# Engineering a Minibinder for an Aspergillus AA1-like Protein

The target is an AA1-like domain-containing protein from Aspergillus.

Target sequence: MLFSKTAILAFALGVTSAYAANTVPVFVKLVGQDESTKLDVTYDTCMKMDLNGDVEAYQMVPADDGSFPICFSVVSEDCSGPPQAPWVEGGGVLEPAQFVGSLRCERS

Starting binder sequence: QEAPWKYPMLSQKDQRTIIALALAAKEESSSYEEFARTFKRSVREYSSEFTEEELEHMAEMYARNGPILASRGYSPEEVR

Predicted structure:
């Protein structure tokens, strides 16, 4: 349908570009792994994590739009309860390693 | 985007201290330039591991992230 309200704008604007602008790559290193795992986290959304292990380090890169992501990890799967620590752009070592049930990231 | 472990990796204690230093510098400052100068000086006194480019990047980041951190209850009290 050439005139669907979504299809024409999506083709003209690049739908994947909109998703890229609203996500942030977050890399985590799990205990016992040499390689990191890339997480594409949607801003302002509680992202349930299904990781096979505790997180011992994280790294976040600048967002494509020049903003600085900040994330808050929580042991629950629905972002309820106190955050364990802020994750800021750059990276951090988590000692002791943390179980991450969910992650919520904000654009700043 | 690749998985770059190219940035300095900070312990949680160091990160909390640096956040507190940023919030303290913000309280003292009336401009970004004053904030950045104060913040970078404070971090150099705390740790010698950062280059000037890294310190400037951190200053830019915390100038943007500071209000979010303050709203979540972070404060400069760890460095008083």
């Amino acid at each position: 349908m050439l005139f669907s309200k979504t299809a024409i704008l999506a083709f003209a604007l690049g739908v994947t570009s909109a998703y890229a602008a609203n996500t942030v790559p977050v890399f985590v290193k799990l205990v016992g792994q040499d390689e990191s795992t890339k997480l594409d986290v949607t801003y302002d959304t509680c992202m349930k994590m299904d990781l096979n292990g505790d997180v011992e380090a994280y790294q976040m890169v600048p967002a494509d739009d020049g903003s600085f992501p900040i994330c808050f990890s929580v042991v629950s799967e629905d972002c309820s309860g106190p955050p364990q620590a802020p994750w800021v752009e750059g990276g951090g070592v988590l000692e002791p390693a943390q179980f991450v049930g969910s992650l919520r990231c904000e654009r700043s | 985007q690749e998985a770059p472990w190219k940035y300095p990796m900070l312990s949680q204690k160091d990160q909390r201290t640096i956040i507190a230093l940023a919030l303290a510098a913000k309280e003292e400052s009336s401009s970004y330039e004053e904030f950045a100068r104060t913040f970078k000086r404070s971090v150099r006194e705390y740790s010698s591991e950062f280059t000037e480019e890294e310190l400037e990047h951190m200053a830019e980041m915390y100038a943007r992230n500071g209000p979010i951190l303050a709203s979540r209850g972070y404060s400069p009290e760890e460095v008083r």

All structures and binding effects here, however plausible, are predictions rather than measurements.

## Helix 3 and its neighbouring loop

The first candidate carries Y7M+N65Q+E77D. In the starting binder, loop residue Y7 rests on target G90, while N65 in helix 3 touches target I70 and hydrogen-bonds to target S108. Binder E77 has no lasting contact.

Computed binding goes up, and this becomes the parent sequence, on which further mutations are made. Q65 keeps the old contacts and adds hydrogen bonds to the backbone of target F68 and P69. Glutamine's extra reach is the likeliest explanation, although it is not tested alone.

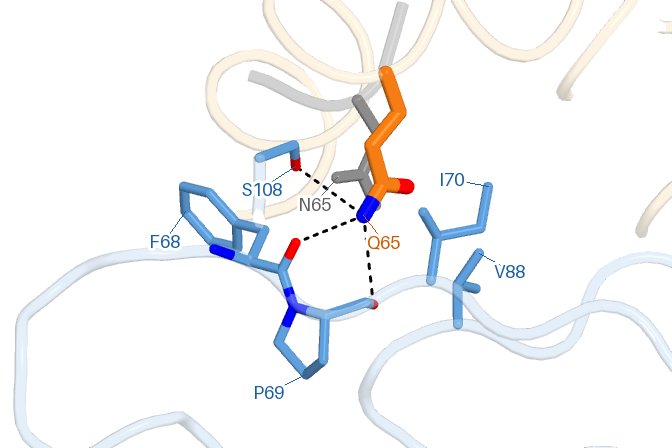
N65Q, with the old side chain gray, the new one orange, and target F68, P69, I70, V88 and S108 blue. Throughout, dashed lines are the polar contacts of just the one model drawn; the text counts only contacts that most of the models share.

S71R+R72Y+Y74F alters the end of helix 3 and the following loop. Binder S71 has no steady partner, R72 touches target F72 and pairs with target E106 near the like-charged R104, and Y74 meets target P86.

Predicted binding is improved, and all three mutations are kept. R71 takes over the salt bridge, Y72 hydrogen-bonds to target E106 while covering F72 and P83, and binder F74 spreads across target F72, P83, A85 and P86. Broader nonpolar contact and less charge repulsion may both contribute.

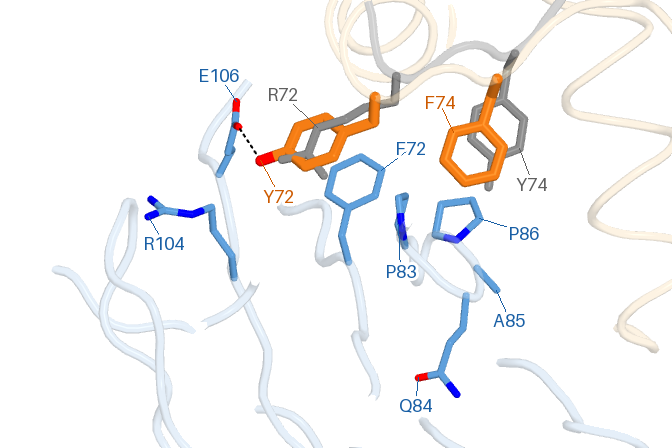
R72Y+Y74F beside target F72, P83, A85, P86, R104 and E106.

Next comes L10F+R64K+F74M. Loop residue L10 pairs its backbone with target G91 and V93. R64 in helix 3 lies against target F68 and hydrogen-bonds to the target backbone at G66 and S108, while F74 covers the patch just described.

Predicted binding is much weaker. F10 only grazes the target, K64 retains just target F68, and M74 just target P86. Lysine probably cannot reproduce arginine's branched hydrogen bonding, but any of these losses could matter.

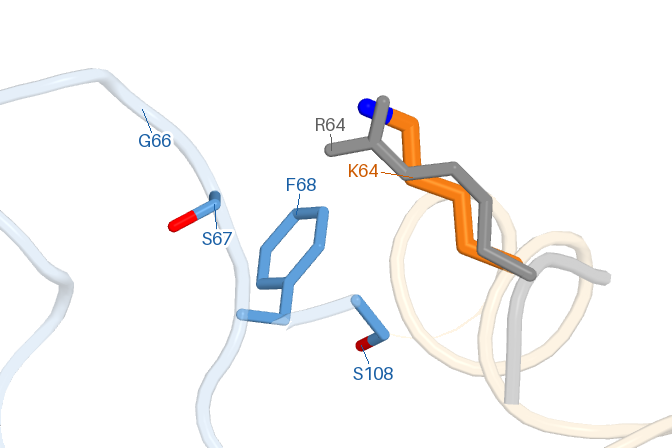
R64K with target G66, S67, F68 and S108.

Q1V+Q65V+I68Y changes the binder's unengaged first residue, the glutamine bonded to target F68, P69 and S108, and a helix 3 isoleucine touching target I70 and F72.

Computed binding goes down sharply. V1 gains contacts around target K38, and Y68 trades target F72 for E106, R107 and S108. V65 still touches target I70 but has no side-chain hydrogen bonds, a loss that may outweigh the additions.

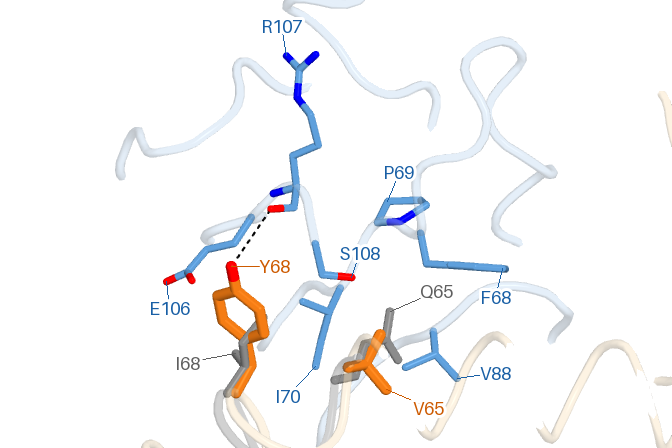
I68Y+Q65V among target F68, P69, I70, E106, R107 and S108.

## Contacts shared between helices 1 and 3

In Q12V+H57A+F74A, the replaced residues are Q12 in helix 1, backbone-bonded to target V93; H57 in helix 3, touching target F68 and hydrogen-bonded to E89; and F74, over the patch around target P86.

This candidate is far less likely to bind, by the model, and cannot be placed reliably on the target. Removing two rings plausibly strips away too much contact surface.

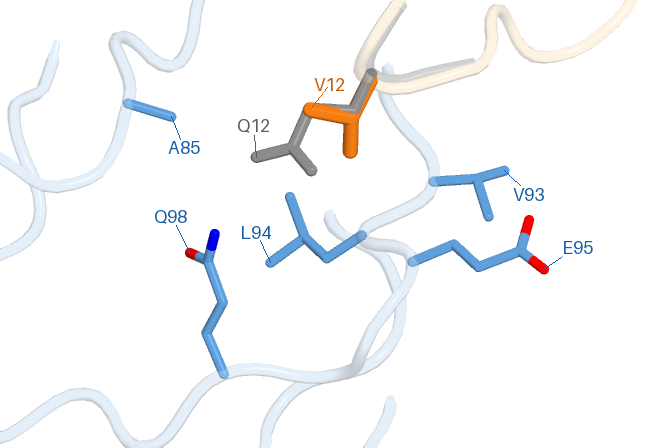
Q12V overlaid on the parent's pose, near target V93, L94, E95 and Q98.

L10F+Q12I+Y72Q replaces both binder residues that pair with the backbone of target V93, plus the tyrosine against target F72, P83 and E106.

Predicted binding is greatly reduced, with no dependable arrangement of the complex. Losing the tyrosine ring may be costly. Backbone bonds need no particular side chain, so any effect on them would be indirect.

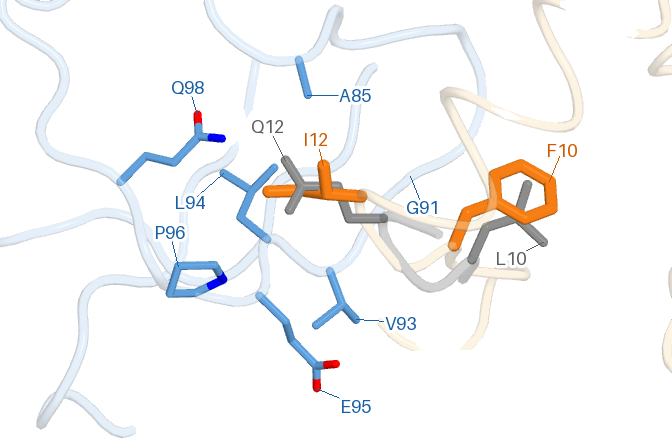
Q12I+L10F near target G91, V93, L94 and Q98.

Q15L+Q65E+R71W changes three polar contacts. Q15 in helix 1 hydrogen-bonds to target Y58 and the P86 backbone, Q65 bonds to target F68, P69 and S108, and R71 pairs with target E106.

The result is expected to be a much weaker binder, and its position is uncertain. Leucine and charged glutamate cannot donate side-chain hydrogen bonds, and tryptophan cannot form a salt bridge, so each could be responsible.

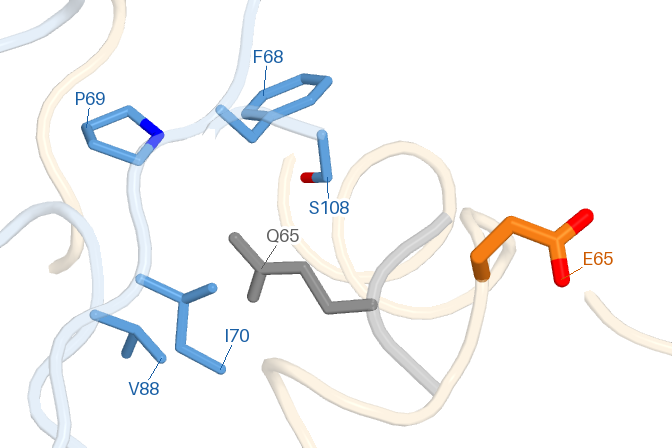
Q65E overlaid on the parent's pose, with target F68, P69, I70 and S108.

With R64T+R71Q+F74L, the binder exchanges the arginine reaching target G66 and S108, the arginine paired with target E106, and the ring over target P83 and P86.

Computed binding falls steeply, leaving no trustworthy view of the contacts. The smaller, uncharged replacements probably fall short of these partners.

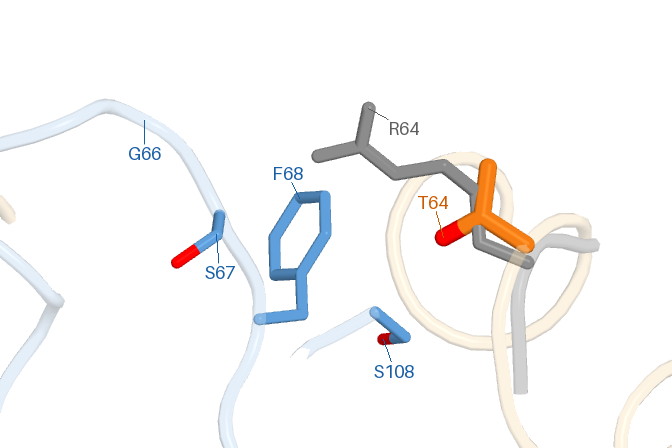
R64T overlaid on the parent's pose, beside target G66, S67, F68 and S108.

Q12L+I68L+L69Y revisits the backbone partner of target V93 and two nonpolar residues of helix 3. Both I68 and L69 touch target I70 and F72, and L69 also reaches target P86.

Predicted binding is far weaker, and no clear binding mode emerges. This patch may be sensitive to shape, with different branching or a bulky ring disturbing the fit.

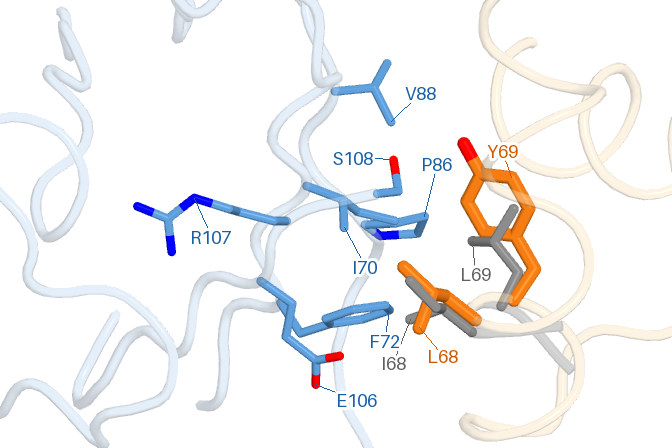
L69Y+I68L with target I70, F72, P86 and V88.

## Around target F68 and E89

Of the positions in K26R+S48G+H57Y, only H57 steadily engages the target, at F68 and E89. Binder K26 lies in helix 1 and S48 in a loop.

Predicted binding is stronger, making this the parent sequence. Y57 keeps histidine's partners and the hydrogen bond to target E89. Elsewhere, binder W5 gains target V61, and R16 bonds to the backbone of target Q84. The larger ring may fit better, though the other mutations could act through the fold.

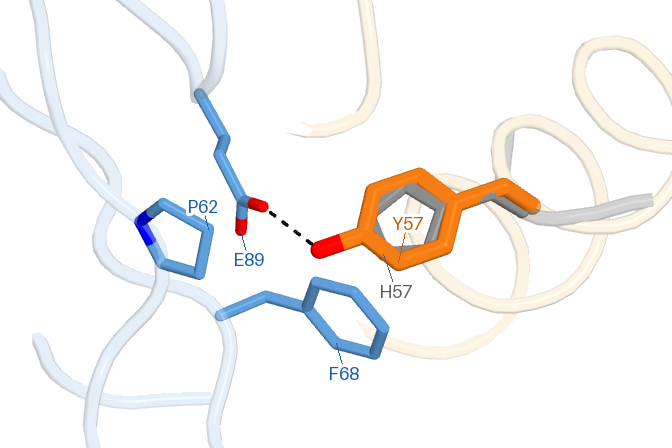
H57Y next to target P62, F68 and E89.

E60K+M61V+L69P lies entirely within helix 3. E60 touches target F68, M61 sits against target F68 and V88, and L69 meets target I70, F72 and P86.

By the model, binding is much less likely, and the binder finds no convincing placement. Proline lacks the backbone hydrogen that a helix needs, making it a natural suspect, though not a proven one.

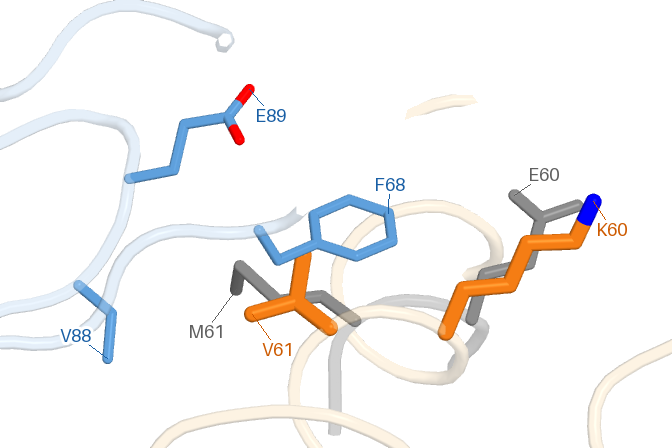
M61V+E60K overlaid on the parent's pose, with target F68, V88 and E89.

Q15K+Y57L+F74L replaces the glutamine bonded to target Y58, the tyrosine at target F68 and E89, and the phenylalanine over target P86.

Computed binding drops a long way, and the new contacts cannot be assigned. Leucine preserves nonpolar character but not a flat ring, which both aromatic sites may prefer. The added charge could also interfere.

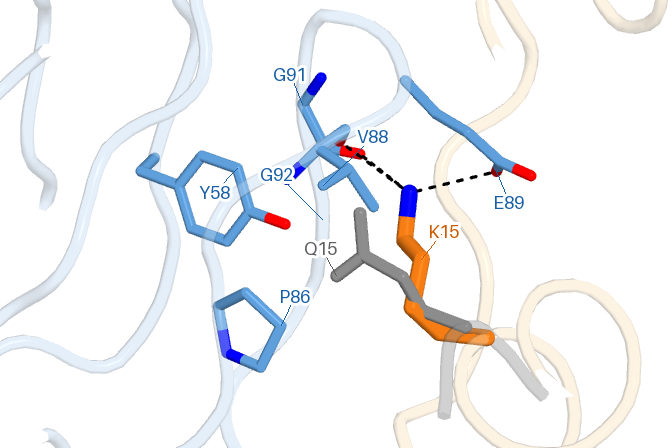
Q15K near target Y58, P86, V88 and G91.

In L10Y+Y57W+R71H, the outgoing L10 pairs with target G91 and V93, Y57 hydrogen-bonds to target E89, and R71 bridges to target E106.

Predicted binding is reduced. The binder shifts, and Y10 engages target E89 in place of its backbone partners. W57 still touches target F68 and E89 but loses the hydrogen bond, while H71 has no steady contact. The lost polar links probably outweigh the new ones.

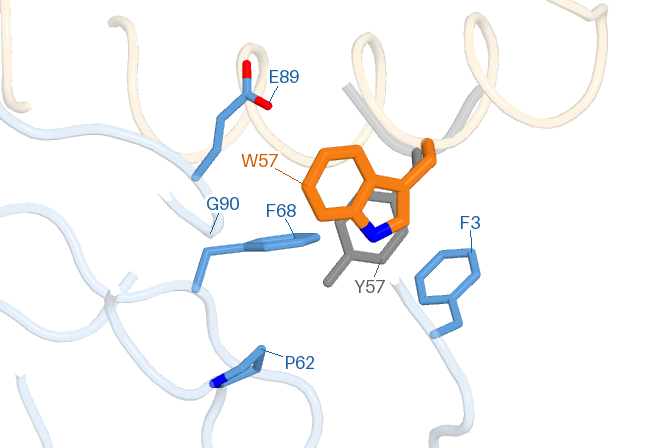
Y57W beside target P62, F68, E89 and G90.

## The N-terminal loop and helix 1

L10Y+S11M+I68S combines changes at L10, paired with target G91 and V93; S11, which brushes target V93; and I68, against target I70 and F72.

A far weaker binder is expected, with no settled position on the target. Small, polar serine would cover the nonpolar patch poorly, and tyrosine may again disturb the loop's pairing.

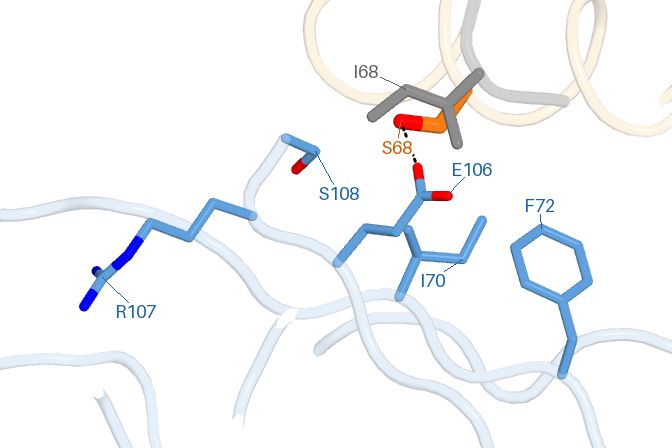
I68S with target I70, F72, E106 and S108.

Q12N+E60I+R71K alters the binder's partners for target V93, F68 and E106, respectively.

Computed binding goes down. Yet all three contacts survive, and N12 adds target L94 and a bond to the E95 backbone. Losses elsewhere, including binder R16 with target Q84 and binder Y72 with target P83, may matter, but the contacts offer no clear explanation.

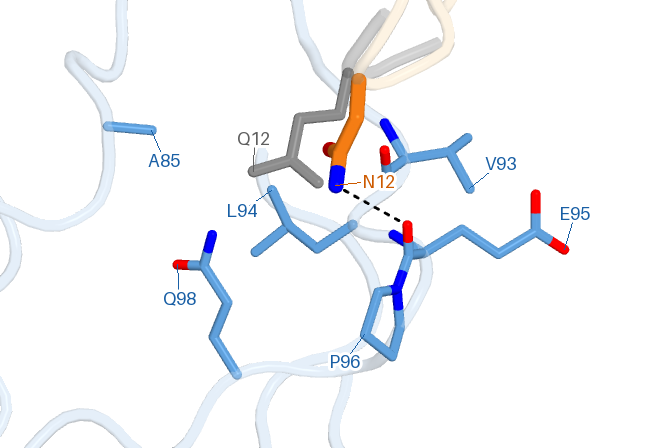
Q12N near target V93, L94, E95 and Q98.

Q1E+M7R+R16Y changes the free first residue, a loop methionine skimming target E89 and G90, and the helix 1 arginine bonded to the backbone of target Q84.

This candidate is less likely to bind, by the model. E1 forms a salt bridge with target K38, R7 grazes target Q59, and Y16 meets target A85 and P86. Binder W5 and M9 lose contacts, however, so a displaced loop might offset the gains.

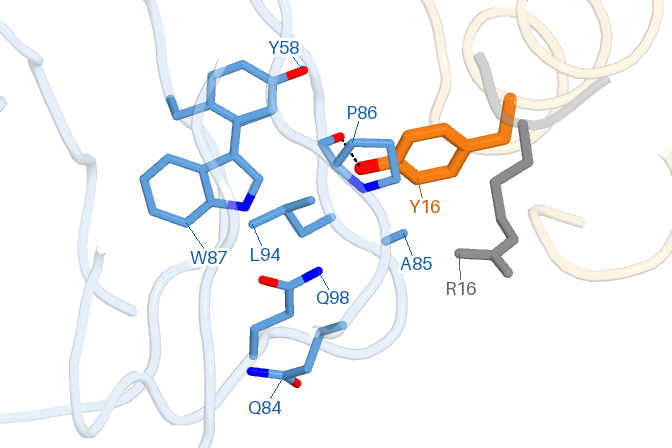
R16Y among target Y58, Q84, A85, P86 and W87.

In W5E+L21Y+E49R, loop residue W5 starts out against target Q59, V61 and P62. Neither L21 in helix 1 nor loop residue E49 has a lasting target contact.

Predicted binding is improved, and the mutations enter the parent sequence. None of the new residues steadily touches the target, and binder M9 loses target Q59. The contacts do not explain the gain, though they suggest that the tryptophan is dispensable.

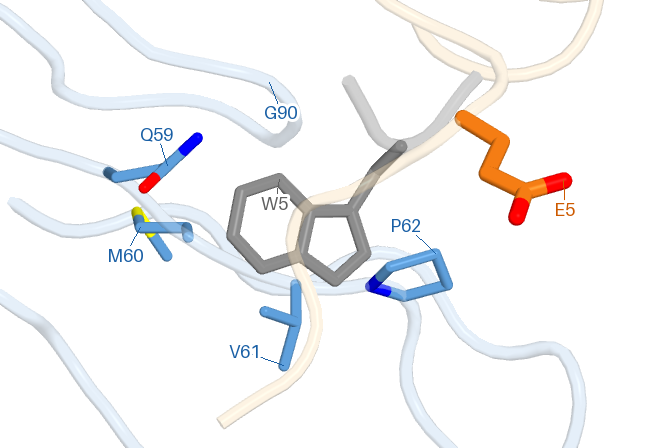
W5E with target Q59, V61 and P62.

E2S+I19V+T51S changes two loop residues without steady contacts, along with I19 in helix 1, which rests on target P86.

Predicted binding is much weaker, and the complex has no reliable geometry. Valine is one carbon smaller and may fail to reach the proline, although effects of the loop mutations cannot be excluded.

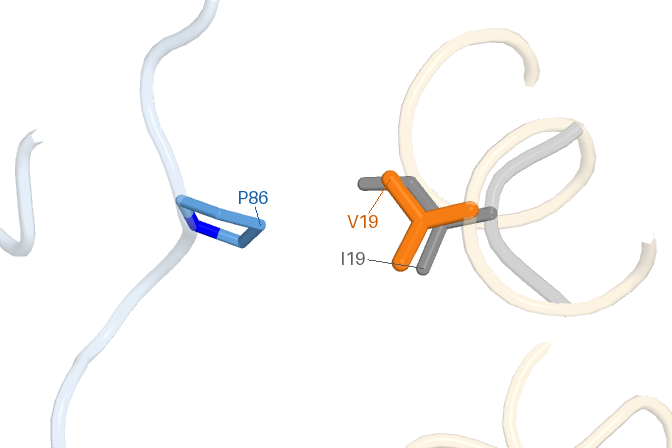
I19V overlaid on the parent's pose, beside target P86.

Q1V+Q12E+Y57Q replaces a residue lightly touching target F27 and K38, a backbone partner of target V93, and the ring against target F68 and E89.

Computed binding goes far down, with the binder's placement unresolved. Loss of the ring is a plausible cause, consistent with the alanine and leucine candidates at position 57, but it is again not isolated.

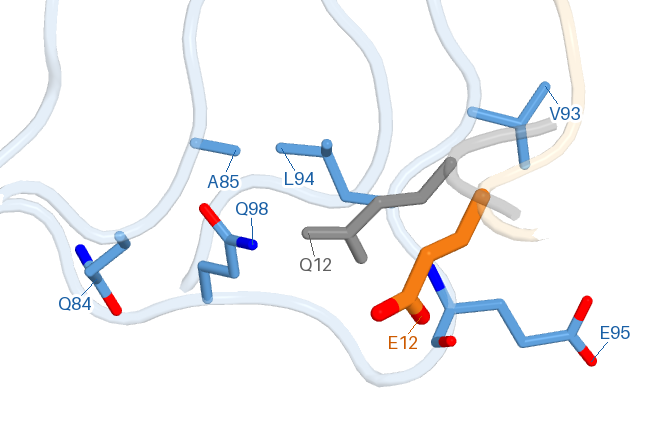
Q12E overlaid on the parent's pose, near target V93, L94, E95 and Q98.

## The whole interface

The best design combines Y7M+N65Q+E77D, S71R+R72Y+Y74F, K26R+S48G+H57Y and W5E+L21Y+E49R. It is expected to be a much stronger binder than the starting sequence, and its interface is modelled with confidence.

Final binder sequence: QEAPEKMPMLSQKDQRTIIAYALAAREESSSYEEFARTFKRSVREYSGRFTEEELEYMAEMYARQGPILARYGFSPDEVR

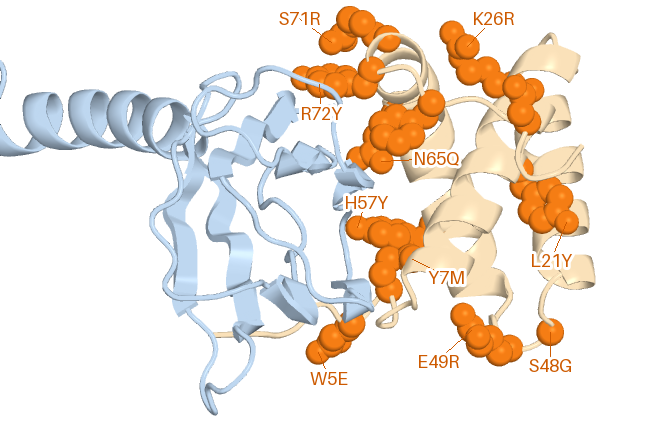
The final complex, with the target pale blue, the binder pale orange, and side chains that differ from the start as orange spheres.

Because every candidate carries several mutations, preferences at single positions remain inferences. The predictions favor a nonpolar centre, with binder I19, I68 and L69 and the rings of Y72 and F74 covering target I70, F72, P83, A85 and P86. Nearby, they favor M61 against target F68 and V88, and a ring at binder position 57 that can hydrogen-bond to target E89, preferably tyrosine.

Around this centre, they favor long polar side chains: Q65 for the target backbone at F68 and P69, R64 for the backbone at target G66, R71 for target E106, and Q15 for target Y58. Binder L10 and Q12 supply backbone pairing around target V93.

The predictions disfavor aromatic residues at binder position 10, loss of the rings at 57, 72 or 74, reshaping of 68 and 69, and shorter substitutes for the arginines at 64 and 71. Extra contacts at the binder's N-terminal tip do not make up for changes to these anchors.